The target was Far upstream element-binding protein 1.

Target sequence: SMNAVQEIMIPASKAGLVIGKGGETIKQLQERAGVKMVMIQDGPQNTGADKPLRITGDPYKVQQAKEMVLELIRDQG

Starting antibody Fv, numbered sequentially along each chain: VH: EVQLVESGGGLVQPGGSLRLSCAASGFTLSDYYMTWVRQAPGKGLEWVSVIGVGGSTNYADSVKGRFTISRHNSKNTLFLQMNSLRAEDTAVYYCARENVIDNEEVWGQGTTVTVSS VL: DIQMTQSPSSLSASVGDRVTITCRASQSGILDVNWYQQKPGKAPKLLIFAFDVLQTGAPSRFSGSGSGTDFTLTISSLQPEDFATYYCQQDDSDSRQTFGQGTKLEIK

All structures and binding effects described here were predicted, and none was measured.

With VH Asp31Glu/VL Phe51Leu included, the binder was predicted to fall far short of the starting design, which remained the reference. In CDR-H1, Glu31 kept the salt bridge to target Lys21 and added a backbone hydrogen bond with Gly22. In CDR-L2, leucine lost the contact that phenylalanine had made with target Thr56, making it the likelier liability.

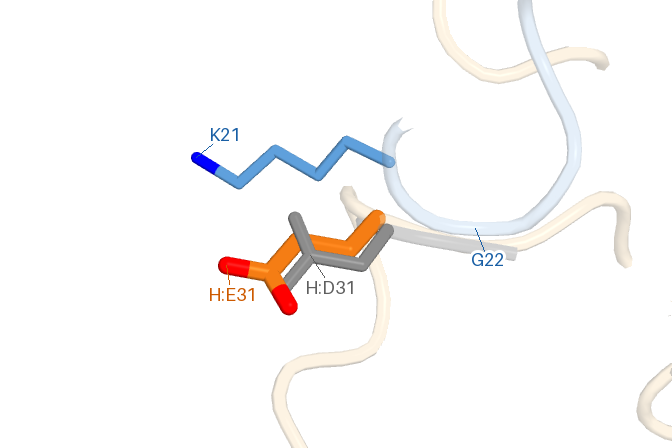
VH Asp31Glu beside target Lys21 and Gly22, with the old side chain gray, the new one orange and target residues blue. Each close-up shows one of several predicted models, with close polar atoms joined by dashes; the text counts only contacts that most of the models share.

The binder with VH Asp102Asn/VL Ser93Trp was expected to bind more avidly, and it became the reference. In CDR-L3, tryptophan retained serine's contacts with target Gly34 and Val35 and extended to Glu31, while CDR-H3 Asn102 only grazed target Gln41. The broad indole plausibly covered more surface, although the swaps were not separated.

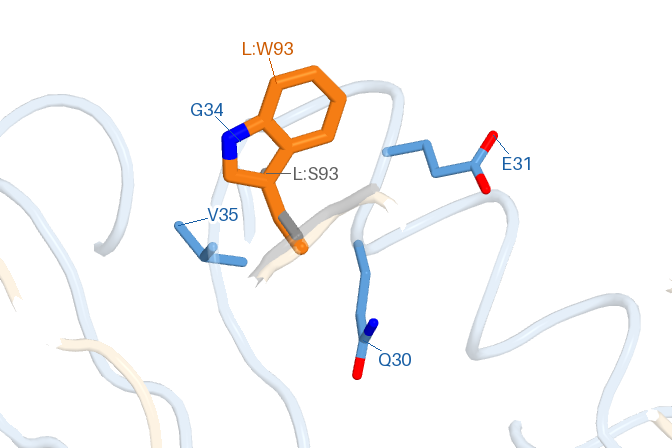
VL Ser93Trp with target Gln30, Glu31, Gly34 and Val35.

The VH Tyr32Phe/VH Asn102Gln/VL Ile30Leu variant, set against the reference, was a far weaker binder in the prediction. VH Tyr32 and Asn102 had lain at the fringe of the interface, and VL Ile30 had hydrogen-bonded through its backbone to target Asn3. The variant could not be placed reliably, so contacts could not explain why such conservative swaps cost so much.

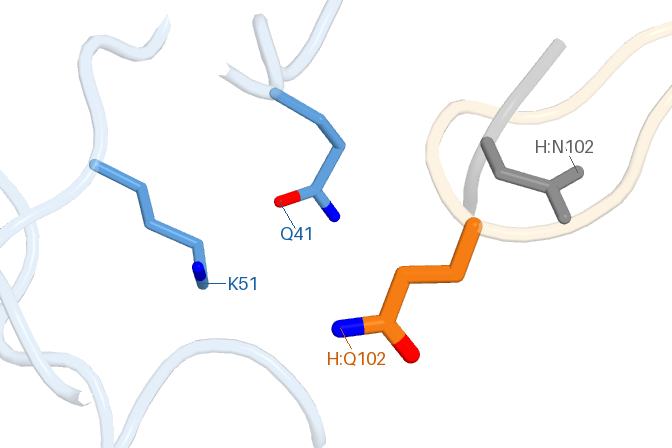
VH Asn102Gln, laid onto the earlier design's pose, with target Gln41 and Lys51.

Incorporating VH Asp31Asn/VL Phe51Leu/VL Asp91Ser sharply reduced computed affinity. VH Asn31 still lay against target Lys21 and gained a backbone bond with Gly22, but could form no salt bridge. VL Ser91 replaced the salt bridge to target Lys36 with a hydrogen bond, and VL Leu51 again missed target Thr56. Lost charge pairing and lost packing may both have contributed.

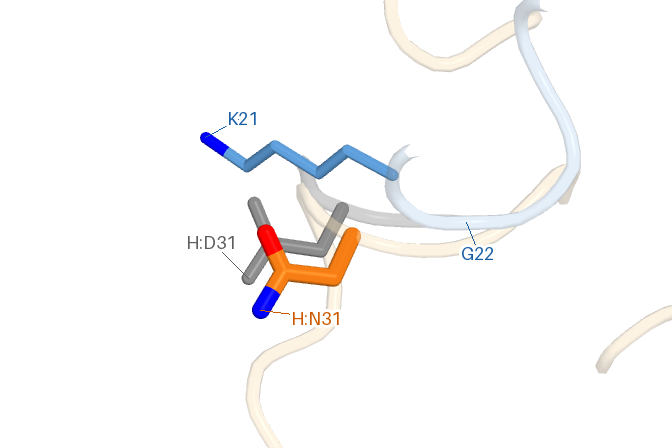
VH Asp31Asn with target Lys21 and Gly22.

With VH Ile101Thr/VL Thr56Tyr, the binder was predicted to outbind the reference, and both swaps were carried forward. VH Thr101 preserved isoleucine's contact with target Ile19 and its backbone bond to Gln41. In CDR-L2, tyrosine rested on target Gly43, where threonine had met Pro44; a glycine leaves backbone exposed for a flat ring to cover. VH Asn103 also gained a hydrogen bond to the target Met39 backbone.

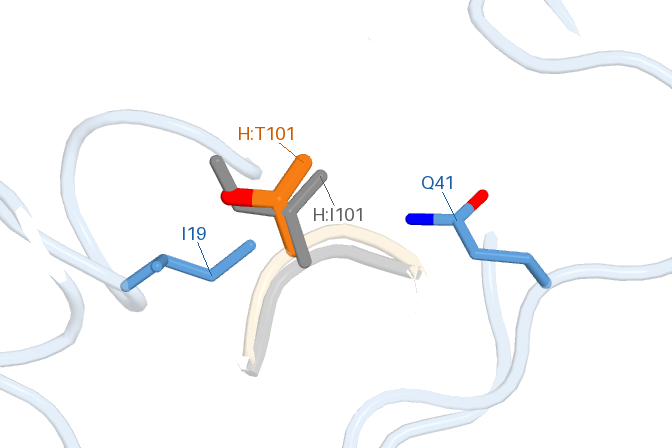
VH Ile101Thr with target Ile19 and Gln41.

The binder with VH Tyr33Lys/VL Asp52Asn was expected to bind far less avidly than the reference. VH Tyr33 had lain against target Lys27, which the new lysine scarcely reached, perhaps because like charges repel. VL Asn52 offered target Arg54 a hydrogen bond in place of a salt bridge. Contacts with target Gly23, Gln30 and Val35 were lost elsewhere.

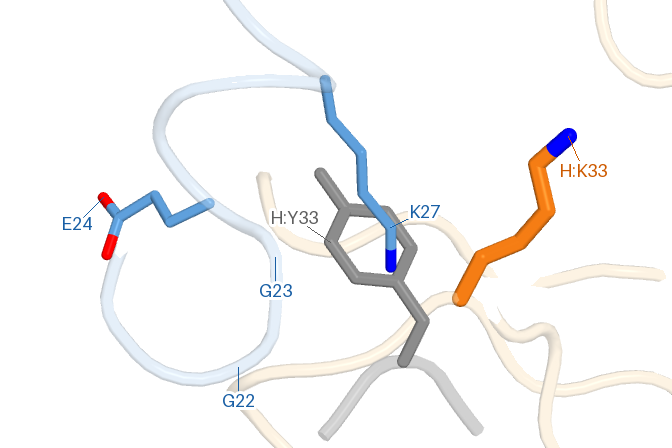
VH Tyr33Lys with target Gly22, Gly23, Glu24 and Lys27.

The VH Asn103Val/VL Phe51Leu/VL Val53Met variant was modelled as a much weaker binder than the reference. VH Val103 touched target Gln41, but its nonpolar side chain could not bond to the Met39 backbone. VL Met53 lay against target Arg54, abandoning valine's hydrophobic partner Ile40, and VL Leu51 once more lost target Thr56.

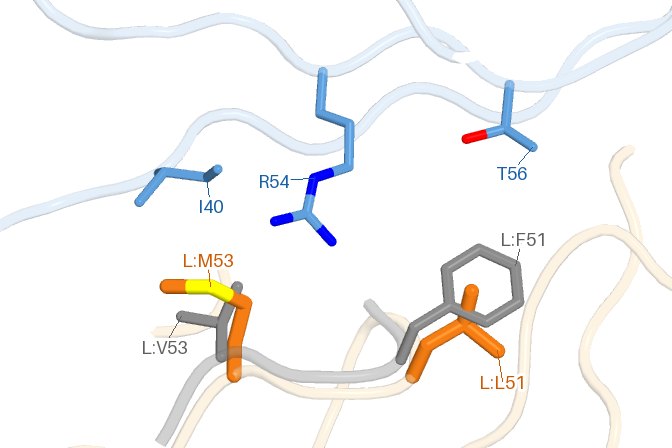
VL Val53Met and VL Phe51Leu with target Ile40, Arg54 and Thr56.

Incorporating VH Gly54His/VL Gly29Leu lowered predicted affinity greatly. In CDR-H2, histidine pressed against target Glu24, which glycine had only skimmed, while VL position 29 stayed marginal to target Asn3. CDR-H3 rearranged its hydrogen bonds, losing the one to target Met39. The glycines may have allowed loop shapes that larger residues disfavor.

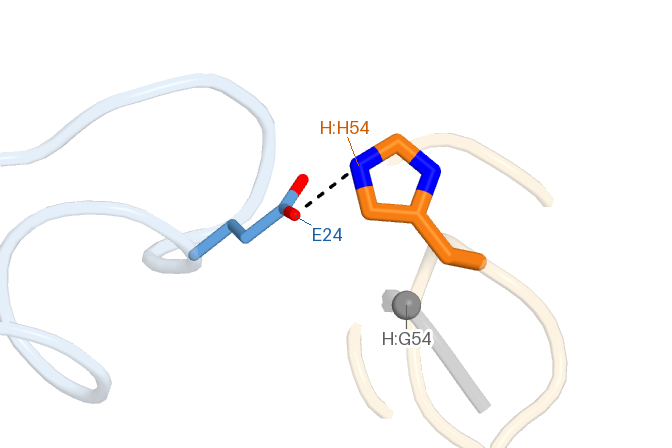
VH Gly54His with target Glu24.

With VH Val53Glu/VH Glu104Leu/VL Phe49Trp, the binder was predicted to underperform the reference by a wide margin. VH Val53 had rested on target Gly22 and Glu24; glutamate bonded to the Glu24 backbone but brought like charges together, a probable penalty. The framework tryptophan in VL reached target Ile40 as well as Val38, and VH position 104 made no stable contact. The pose shifted, and bonds from CDR-H3 to target Met39 and Gln41 disappeared.

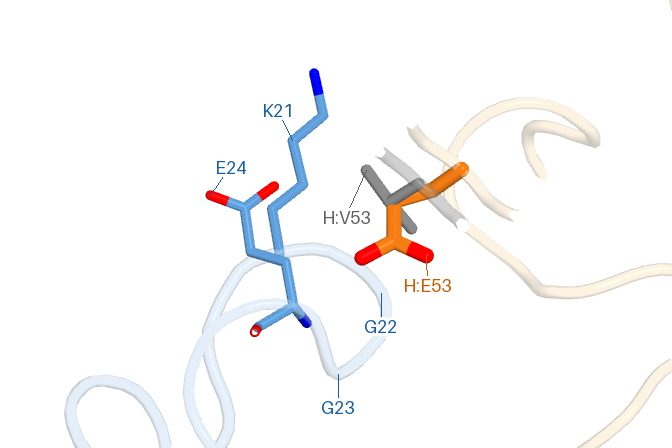
VH Val53Glu with target Lys21, Gly22, Gly23 and Glu24.

The binder with VH Asn102Asp/VL Phe51Asp/VL Trp93Glu was expected to bind much less avidly than the reference. No dependable pose emerged, leaving the cause uncertain. Acids had replaced the aromatic rings covering target Thr56 and the Glu31, Gly34 and Val35 patch, and VL Glu93 may have been repelled by target Glu31.

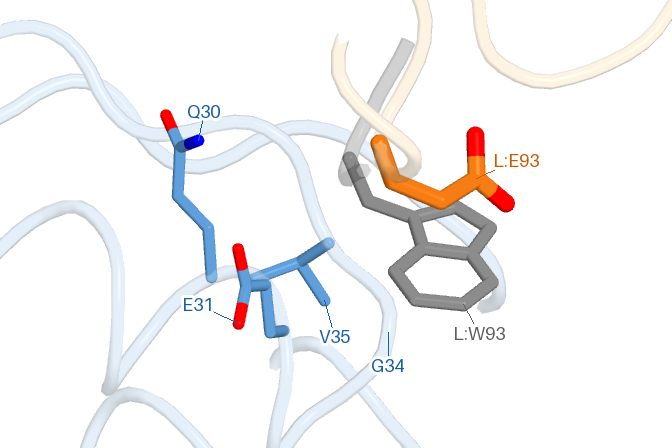
VL Trp93Glu with target Gln30, Glu31, Gly34 and Val35.

The VH Val100Phe/VL Gly29Ser/VL Asp91Ser variant was a weaker predicted binder than the reference. VH Phe100 kept valine's contact with target Gly23, reached Ile26 and formed a backbone bond with Met39, although neighboring CDR-H3 residues lost or exchanged hydrogen bonds. VL Ser29 remained peripheral. VL Ser91 again gave up the salt bridge to target Lys36, which may have outweighed the added packing.

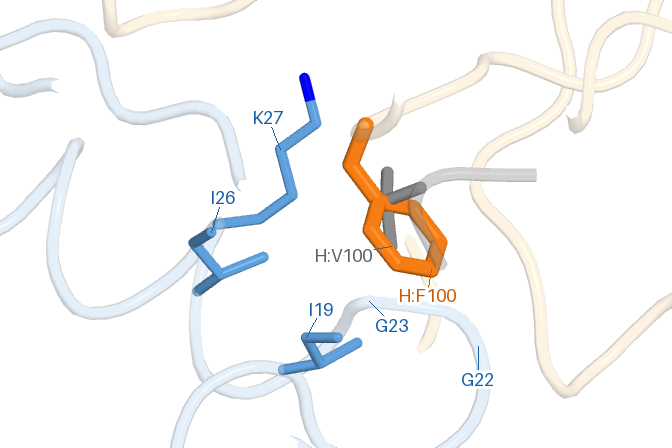
VH Val100Phe with target Ile19, Gly22, Gly23, Ile26 and Lys27.

Incorporating VL Asp32Asn/VL Ala50Lys/VL Phe51Leu cut modelled affinity steeply. VL Asn32 lost aspartate's packing and salt bridge with target Lys36, and VL Leu51 left target Thr56. VL Lys50 stayed on target Val38 but exchanged alanine's backbone bond to Arg54 for bonds to Gln30 and Lys36. The pose moved, perhaps because a long cation suited this basic stretch of the target poorly.

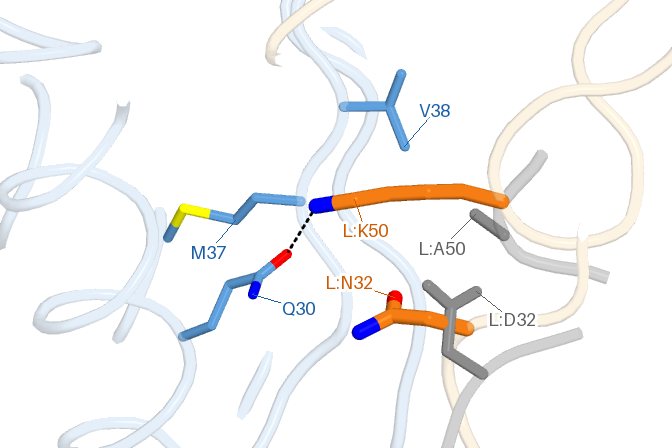
VL Ala50Lys and VL Asp32Asn with target Gln30, Met37 and Val38, the old binder laid onto the new pose.

With VH Thr101Val/VL Asp94Gly, the binder was predicted to trail the reference badly. VH Val101 lay against target Ile19 and Gln41 without the former backbone bond, and VL Gly94 lost a glancing contact with target Glu31. The salt bridge from VL Asp91 to target Lys36 also vanished, possibly because glycine loosened CDR-L3.

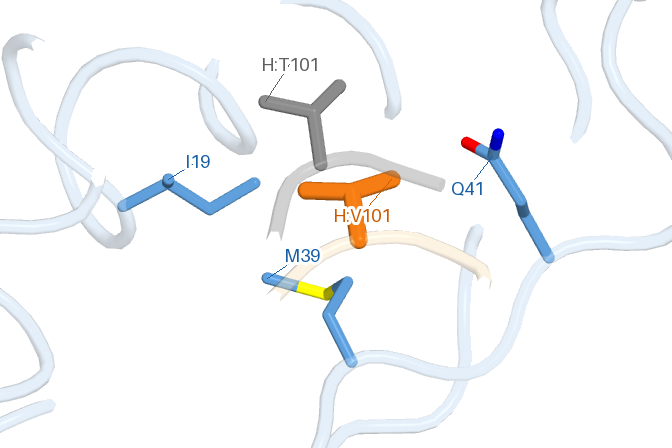
VH Thr101Val with target Ile19, Met39 and Gln41.

The binder with VH Asn102Asp/VL Tyr56Thr was expected to bind less avidly than the reference. Both swaps restored starting residues. VH position 102 remained at the edge of target Gln41, VL Thr56 hardly reached the target Gly43 that tyrosine had covered, and VH Asn103 lost its bond to target Met39. This was consistent with a useful role for the ring, without isolating it.

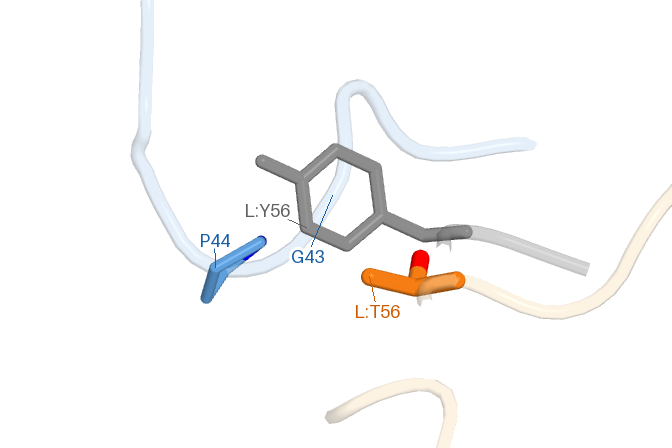
VL Tyr56Thr with target Gly43 and Pro44.

The VH Gly54Ala/VL Asp52Leu variant was computed to be far weaker than the reference. VH Ala54, like glycine, only brushed target Glu24. VL Leu52 forfeited the salt bridge to target Arg54, and VL Ala50 lost its backbone bond to the same arginine. As with asparagine earlier, an uncharged residue seemed a poor substitute for VL Asp52.

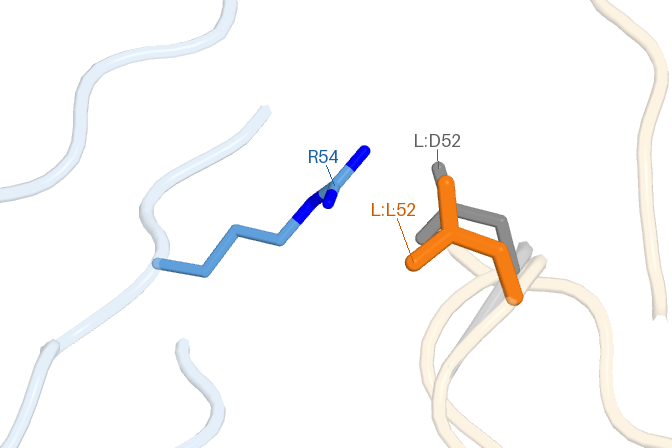
VL Asp52Leu with target Arg54.

Incorporating VH Gly52Ala/VH Thr101Val/VH Glu105Leu raised predicted affinity, and this design became the reference. VH positions 52 and 105 had no stable target contact before or after. VH Val101 moved from target Ile19 to lie against Met39 and Gln41, and VH Asn102 took over from Asn103 in bonding to the Met39 backbone. VH Tyr33 gained a hydrogen bond to target Glu31. Because Thr101Val had also appeared in a much weaker design, the accompanying swaps probably mattered, perhaps by shaping the loops.

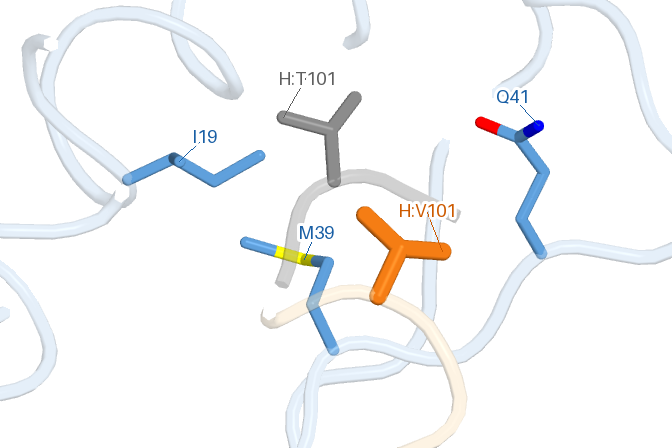
VH Thr101Val with target Ile19, Met39 and Gln41.

This last design was the best overall and was predicted to bind far more strongly than the start, with a confidently modelled interface. It differed by VH Gly52Ala/VH Ile101Val/VH Asp102Asn/VH Glu105Leu/VL Thr56Tyr/VL Ser93Trp.

Final sequence: VH: EVQLVESGGGLVQPGGSLRLSCAASGFTLSDYYMTWVRQAPGKGLEWVSVIAVGGSTNYADSVKGRFTISRHNSKNTLFLQMNSLRAEDTAVYYCARENVVNNELVWGQGTTVTVSS VL: DIQMTQSPSSLSASVGDRVTITCRASQSGILDVNWYQQKPGKAPKLLIFAFDVLQYGAPSRFSGSGSGTDFTLTISSLQPEDFATYYCQQDDWDSRQTFGQGTKLEIK

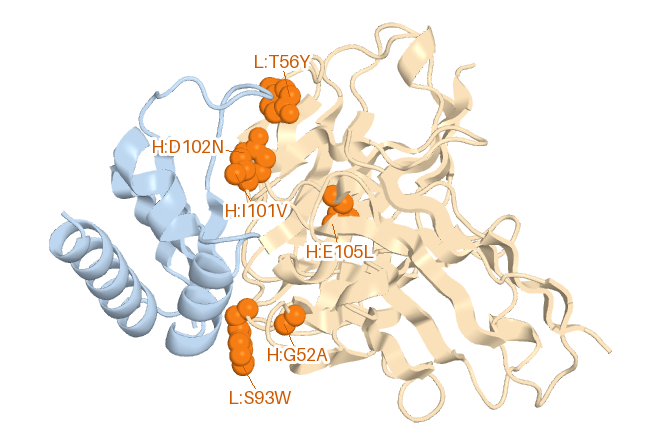
The final complex, with the target pale blue, the binder pale orange and side chains that differ from the start as orange spheres.

Although no swap was tested alone, the predictions favored acids facing the target's basic residues: VH Asp31 at Lys21, VH Glu98 at Lys27, VL Asp32 and Asp91 at Lys36, and VL Asp52 at Arg54. They also favored aromatic cover, with VH Tyr33 on target Lys27, VL Phe49 on Val38 and Ile40, VL Phe51 on Thr56, VL Tyr56 on Asp42 to Pro44, and VL Trp93 on Glu31, Gly34 and Val35. Compact nonpolar residues suited VL positions 50 and 53 and VH positions 53, 100 and 101, though threonine also served at 101. Asparagine at VH 102 and 103 accompanied hydrogen bonding to the target backbone around Met39.

The predictions argued against neutralizing the paired acids, replacing VL Phe51, or placing like charges near target Glu24 and Lys27. Designs that replaced the glycines at VH 54 or VL 29, or introduced one at VL 94, were also disfavored.